Interviewer: A tryptophan stands out on the beta sheet of our target, the iron-sulfur cluster assembly protein CyaY.

The target sequence is MSDPPPSSAAPAAGPSEARPLSDSEFHARANAILAAIEAALDRWLQADEIDIDGQRTGGLLELVFPGGGKVVVNTQPPLHELWLAARTGGYHFRLVDGRWVDSRSGGEFFAMLSREISAQAGRPLAIEPPA

The starting nanobody is QLQLVETGGGLVKPGGSLRLSCVVSGFSVSDNDMAWVRQAPGKELEWVSSIKAKDGSTYYEDSVKGRFTISTDNAKNTLYLQMSSLKPEDTAVYYCAREATLDLKGFYLYSHWGQGTQVTVSS

Computed backbone of the complex, before any changes:
Amino acid sequence: MSDPPPSSAAPAAGPSEARPLSDSEFHARANAILAAIEAALDRWLQADEIDIDGQRTGGLLELVFPGGGKVVVNTQPPLHELWLAARTGGYHFRLVDGRWVDSRSGGEFFAMLSREISAQAGRPLAIEPPA
Amino acid sequence: QLQLVETGGGLVKPGGSLRLSCVVSGFSVSDNDMAWVRQAPGKELEWVSSIKAKDGSTYYEDSVKGRFTISTDNAKNTLYLQMSSLKPEDTAVYYCAREATLDLKGFYLYSHWGQGTQVTVSS
């Protein structure tokens, strides 16, 4: 684990009030996100758009693309974070005002995930937040 | 169904010892790479130690080498961390975790986590 100092820039909103997240709320939201990703993979397969293999083990979801590329989404319960590991790097998201925001870039999880999936797939693909 | 439950934390003076236990249900510790990971107040998660299922090899973060020992009791399906010569900087919540075997650059990825046990080293 790296121990760089936290970013001094507010990634999604200025000095806003982040709501405390209980462990059970974190797990519920994180599992819903992983399920939404799996559902998107199933829809794309059923629509004959692309065959991305989703392999789920606990809080870890590995996406394997036809060319052998990978994207990994991993929950980090002690930090209440979602981690995205891709060719471009590792990204760490916290829940801020209803959105999952990367601590360094301020990028939103679903937008960044969709971007990484599209890059690996070679075509535009999007995953929307669960309801 | 799957559960990792840490116990054995507590308050101990510098130089003291503690043994952490992680009782596992739902999978076998002997078939899985396992780790201890800690979080000190205000800090990021820090990998502490791992034990590999294949050959029982053990690995340690530099600051704990020679002081901490990871082990398993397969009959009890339990992972241990024996800690000795404890220092105030060892104060943290200690988590038992199941390692994922993924080849992604420089990331320790964990599929399952315990709820953690607090270790406080203070005079």

How should we read its variants?

Designer: Every structure and binding effect here is a prediction, not an experimental finding. Mutations are in the binder, numbered sequentially rather than by an antibody scheme. Each variant is compared with the baseline, the best design so far.

Interviewer: Is predicted binding lower or higher after Y110T and H112T, in CDR3? The start has no reliable pose to supply their contacts.

Designer: Lower, so the start remains the baseline. The variant cannot be placed reliably either, so contacts offer no explanation.

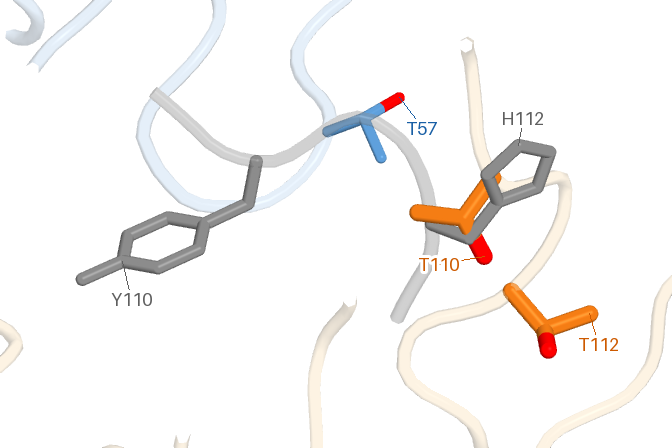
Y110T and H112T with target Thr57, the old binder overlaid on the new pose, with old side chains gray, new ones orange and target residues blue. Dashes in these pictures mark polar contacts in a single prediction; the text counts only contacts that most of the models share.

Interviewer: Weaker or stronger in the predictions: the binder with D103R and L109F, two more CDR3 positions without established contacts?

Designer: Stronger, and both carry forward. A pose emerges with Phe109 against target Leu60, Val72, Asn74 and Ala85, while Arg103 makes no lasting contact. The ring plausibly suits this largely nonpolar patch, though this variant cannot separate the two mutations.

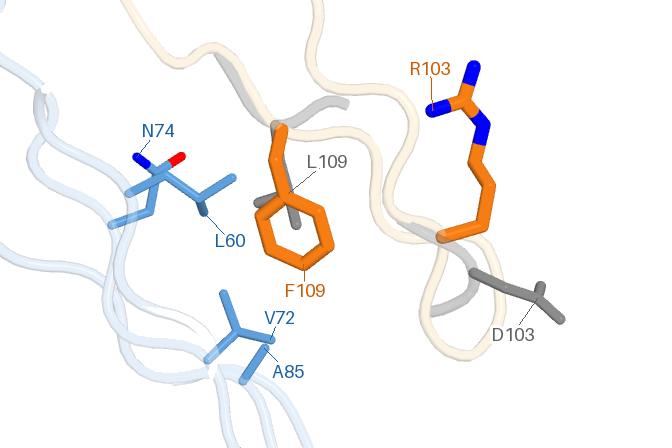
L109F and D103R with target Leu60, Val72, Asn74 and Ala85.

Interviewer: Consider K105Q in CDR3, where the lysine grazes target Arg87. Does it raise, lower, or preserve predicted binding?

Designer: It raises it greatly and joins the baseline. Gln105 rests against Arg87, and binder Phe107 and Phe109 gain contact with target Trp83. Removing a positive charge beside an arginine probably lets the loop settle closer.

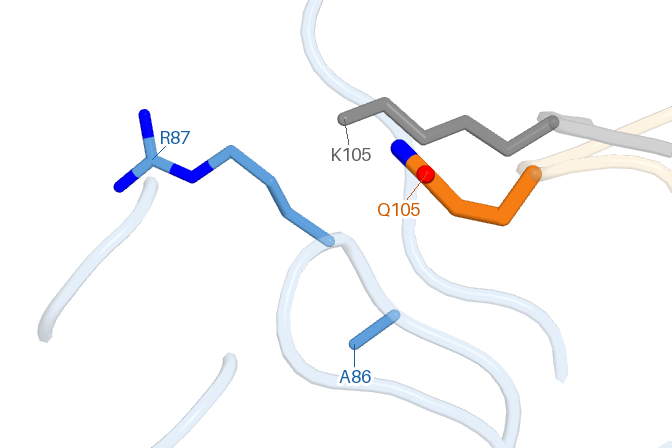
K105Q with target Ala86 and Arg87, the old binder overlaid on the new pose.

Interviewer: Binder Phe109 now covers that patch and Trp83, while Tyr110 hydrogen-bonds through its backbone to target Asn74. Pick the word for expected binding with F109W and Y110P: stronger or weaker?

Designer: Much weaker, with no dependable pose. Tryptophan may be too bulky, and proline restricts the backbone and removes its amide hydrogen. Either could be responsible.

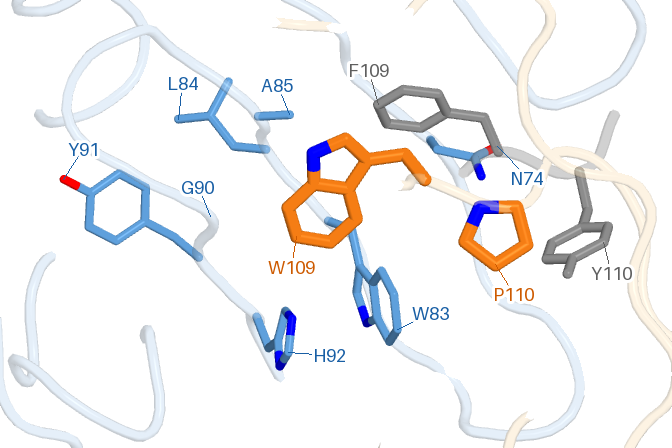
F109W and Y110P with target residues including Asn74, Trp83 and Ala85.

Interviewer: Y59T changes a CDR2 residue that brushes target Ser2 and Pro4, and Y110S changes the one bonded to Asn74. Is computed binding lower or higher after both?

Designer: Far lower, and the pose becomes uncertain. Serine can still make a backbone bond, so the contacts don't explain this. Either tyrosine might support the binder's shape.

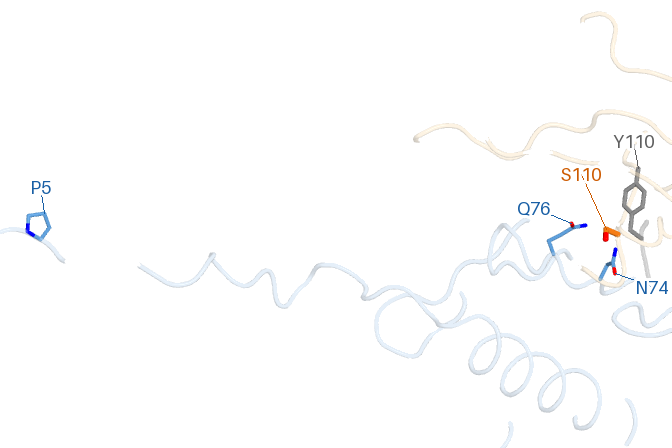
Y110S with target Pro5, Asn74 and Gln76.

Interviewer: Weaker or stronger, as modelled: Y59F, at that same light contact, with S111N? In CDR3, Ser111 touches target Thr57 and bonds backbone to backbone with Gly59.

Designer: Weaker. Phe59 has no consistent contact, while Asn111 keeps both interactions and adds target Leu60. The added contact does not ensure a gain, and the cause of the drop is unclear.

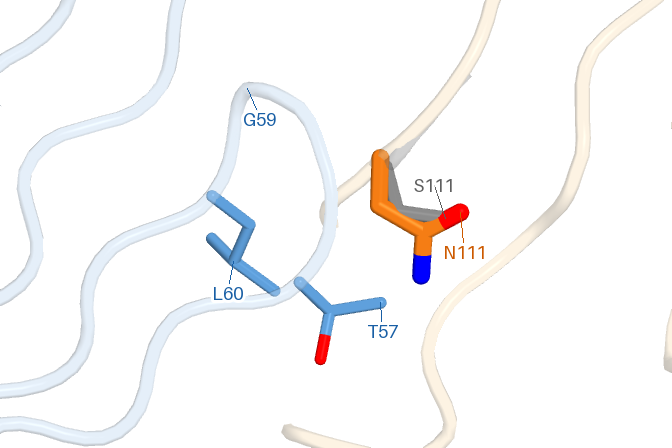
S111N with target Thr57, Gly59 and Leu60.

Interviewer: Consider F109L alone, replacing the ring against target Leu60, Val72, Asn74, Trp83 and Ala85. Does it raise, lower, or preserve predicted binding?

Designer: It lowers it sharply, leaving no reliable pose, so Phe109 stays. This isolates the position. Leucine is also hydrophobic, which suggests that the patch needs the reach and flat face of phenylalanine.

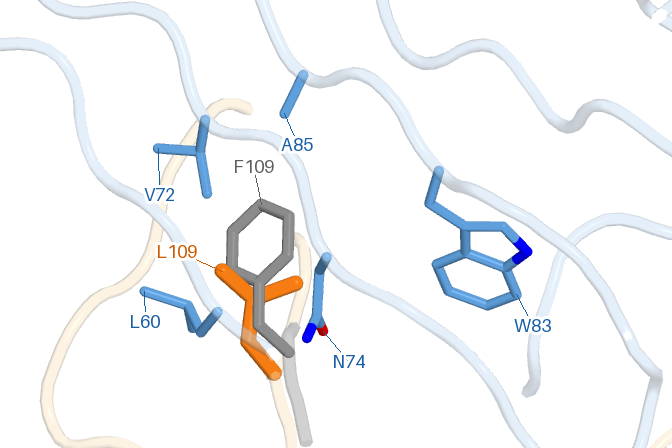
F109L with target Leu60, Val72, Asn74, Trp83 and Ala85.

Interviewer: F109A removes that same ring, and F107W enlarges a CDR3 residue lying on target Trp83, Gly89 and Gly90. Which word fits the pair's expected binding: stronger or weaker?

Designer: Much weaker, with no clear placement. Alanine probably leaves the patch uncovered, which could mask any effect of Trp107.

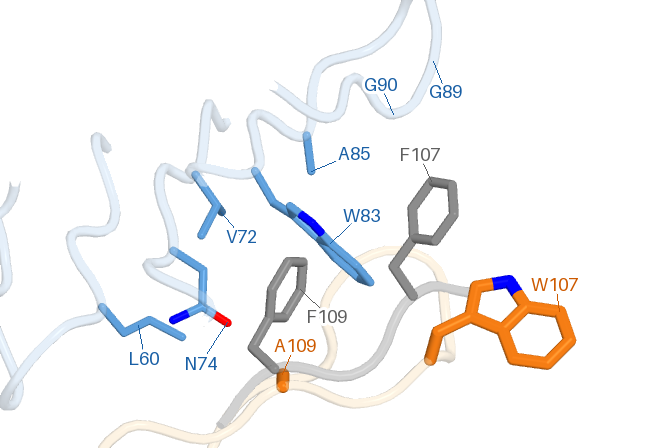
F107W and F109A with target residues including Leu60, Val72, Trp83 and Gly89.

Interviewer: Is predicted binding lower or higher after F107R and Y110G, at the positions meeting target Trp83 and Asn74, respectively?

Designer: Far lower, and no pose is trustworthy. Arginine puts a charge where a nonpolar ring sat, and glycine may loosen the loop, but their effects cannot be separated.

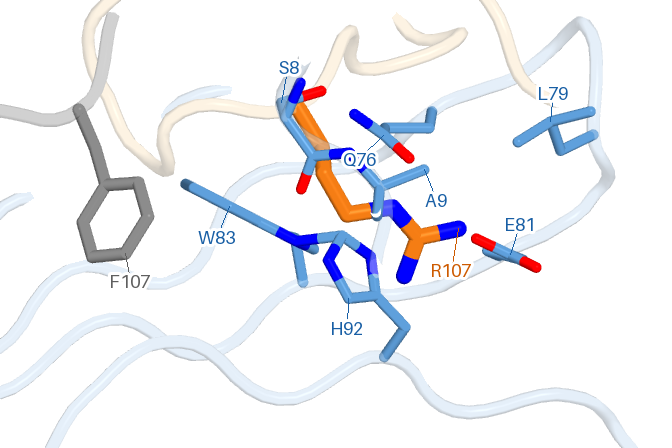
F107R with target residues including Gln76, Glu81 and Trp83, the variant overlaid on the earlier design's pose.

Interviewer: Weaker or stronger in the predictions: Q105Y, beside target Arg87, together with F109L on the nonpolar patch?

Designer: Much weaker. Tyr105 hydrogen-bonds to target Gln120 and the Lys70 backbone, and lies against Ala85, Ala86 and Arg87. Yet Leu109 reaches only Leu60 and Val72. Other contacts shift too, with binder Leu102 losing Val72 and Phe107 losing Trp83. The new bonds apparently cannot make up for the missing ring.

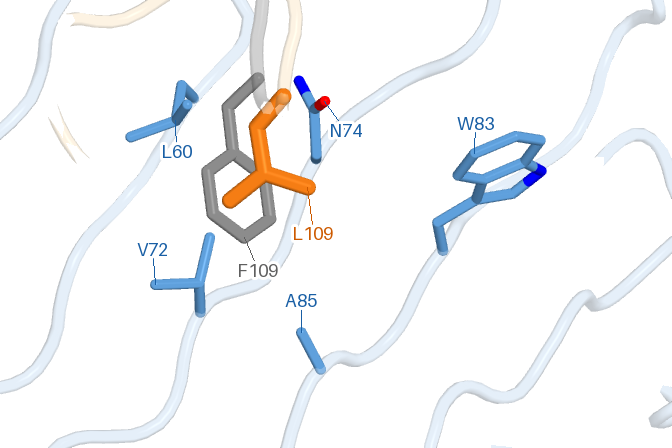
F109L with target Leu60, Val72, Asn74, Trp83 and Ala85.

Interviewer: Consider L102K with Q105G. In CDR3, Leu102 touches target Leu60, Glu62 and Val72, and Gln105 touches Arg87. Does the pair raise, lower, or preserve computed binding?

Designer: It lowers it greatly, with no settled pose. Despite the nearby glutamate, lysine may suit the nonpolar neighbours poorly, and glycine has no side chain to offer Arg87.

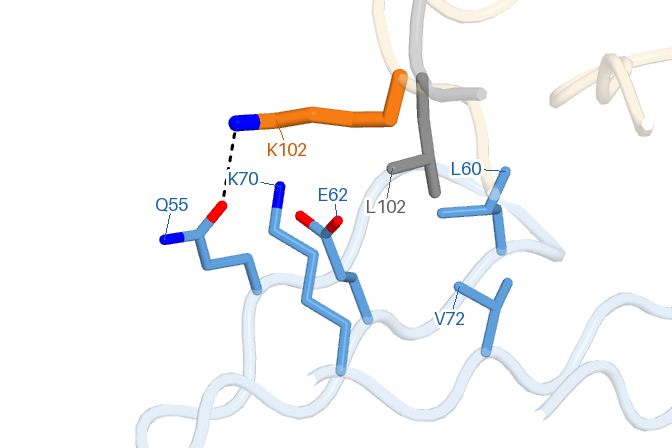
L102K with target Gln55, Leu60, Glu62, Lys70 and Val72.

Interviewer: Tyr108 in CDR3 lies along target Asp3 through Pro6, hydrogen-bonding to the Asp3 and Pro4 backbones. Pick the word for expected binding with Y108T plus F109V on the patch: stronger or weaker?

Designer: Much weaker, and the placement is unresolved. Valine is probably too short, in keeping with leucine at 109, though Thr108 may contribute.

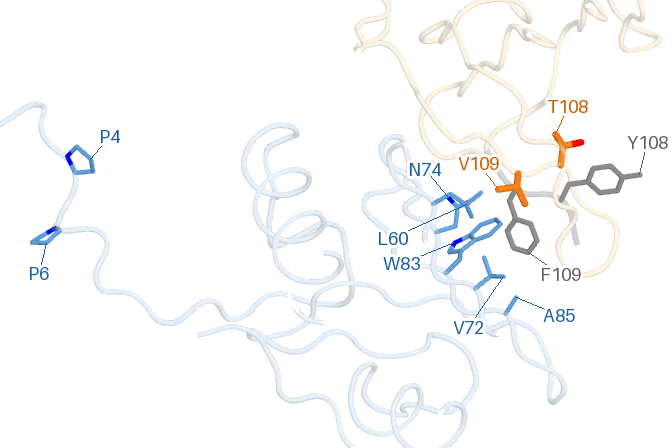
F109V and Y108T with target residues including Pro4, Pro6, Leu60 and Val72.

Interviewer: Is modelled binding lower or higher after Q105Y and F109S, again changing the contacts with target Arg87 and the patch?

Designer: Far lower, without a credible pose. Small, polar serine is likely a poor substitute for the ring. Tyr105's own effect remains unknown, since both variants carrying it also lose Phe109.

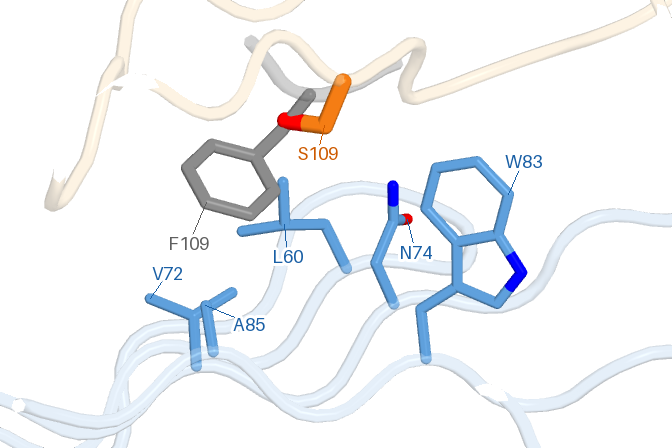
F109S with target Leu60, Val72, Asn74, Trp83 and Ala85.

Interviewer: Weaker or stronger, as predicted: K52D with Y108I? Lys52 in CDR2 hydrogen-bonds to target Ser2, and Tyr108 holds the same N-terminal tail.

Designer: Neither; it is about the same, and the baseline stays. Neither new residue keeps a stable contact, and binder Phe107 and Phe109 lose Trp83. The tail contacts seem dispensable, perhaps because holding a flexible segment still offsets what they contribute.

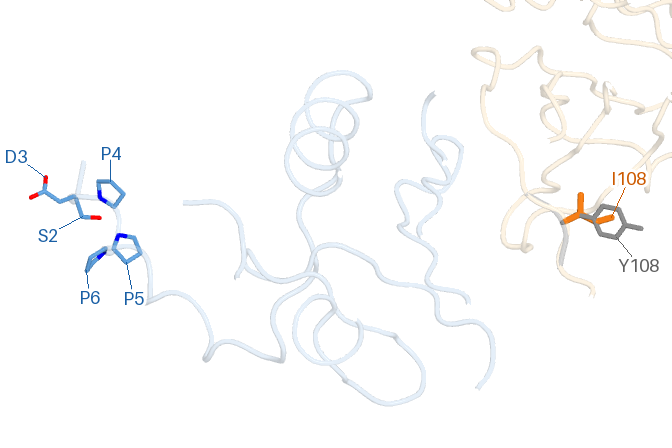
Y108I with target Ser2 through Pro6.

Interviewer: Consider Y108I at that tail contact with L104I. In CDR3, Leu104 sits against target Lys70, Val72, Ala85 and Ala86. Does the pair raise, lower, or preserve predicted binding?

Designer: It lowers it. Ile104 keeps Lys70 and Val72 but loses both alanines, and Ile108 has no lasting partner. Binder Gln105 gains a bond to the Arg87 backbone, while Phe107 loses Gly89. Since the previous variant tolerates Y108I, branching near the backbone at 104 is the likelier cause, though it is not isolated.

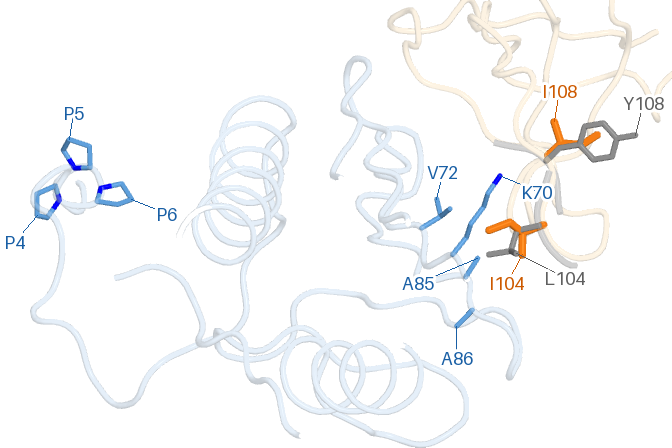
L104I and Y108I with target Pro4 through Pro6, Lys70, Val72, Ala85 and Ala86.

Interviewer: F107M replaces the ring on target Trp83, Gly89 and Gly90, and Y108R replaces the tyrosine along the tail. Which word fits this variant's expected binding: stronger or weaker?

Designer: Stronger, and both are kept. Met107 nestles against target Trp83 and Ala85, Arg108 only skims Trp83, and Phe109 loses its contact with it. Flexible methionine may fit the sheet better, but either mutation could account for the gain.

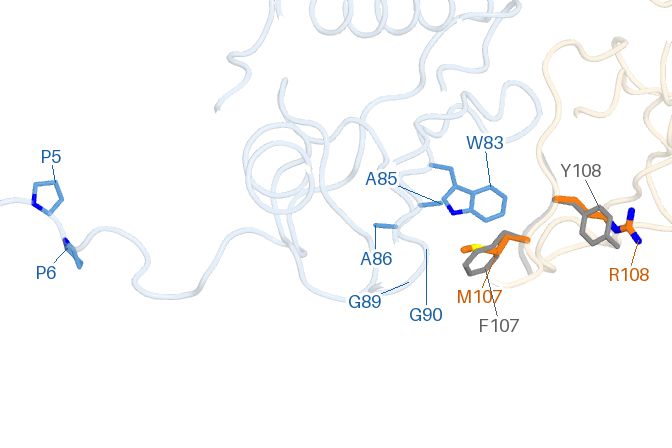
F107M and Y108R with target residues including Pro5, Trp83, Ala85 and Gly89.

Interviewer: Which design is best overall?

Designer: That last variant, which carries D103R, K105Q, F107M, Y108R and L109F. It is predicted to bind far better than the start, with a confidently modelled interface.

Its sequence is QLQLVETGGGLVKPGGSLRLSCVVSGFSVSDNDMAWVRQAPGKELEWVSSIKAKDGSTYYEDSVKGRFTISTDNAKNTLYLQMSSLKPEDTAVYYCAREATLRLQGMRFYSHWGQGTQVTVSS

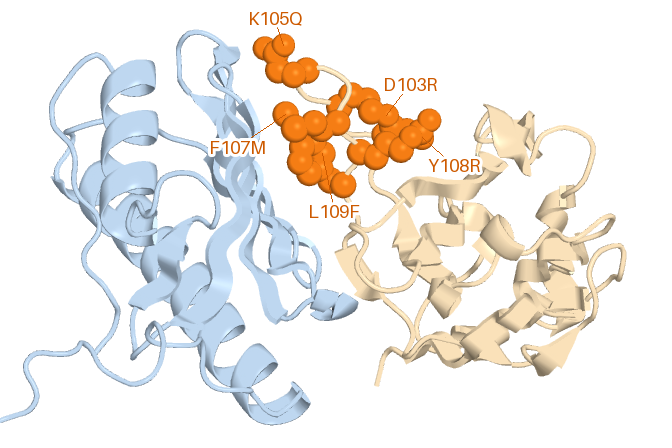
The whole final complex, with the target pale blue, the binder pale orange and side chains that differ from the start as orange spheres.

Interviewer: What does this target want from a binder?

Designer: The predictions favor a CDR3 that lays nonpolar side chains across the sheet. The clearest preference is Phe109, over target Leu60, Val72, Asn74 and Ala85. Beside target Arg87, they favor neutral Gln105 over lysine.

Paired mutations give more tentative support to Leu102 against target Glu62 and Val72, Leu104 against Ala85 and Ala86, and Met107, accompanied by Arg108, against Trp83 and Ala85. They also favor keeping Tyr110 and Ser111, whose backbones bond to target Asn74 and Gly59. Binder His112 meets Thr57 and Gly58, and framework Leu45, Tyr95 and Trp113 cover target Pro77 through Leu79, though no variant tests that framework patch.

The predictions argue against shrinking residue 109 and, less certainly, against enlarging it, putting a positive charge at 102 or 107, or replacing Tyr110. They favor a close fit to the sheet over contacts with the target's tail.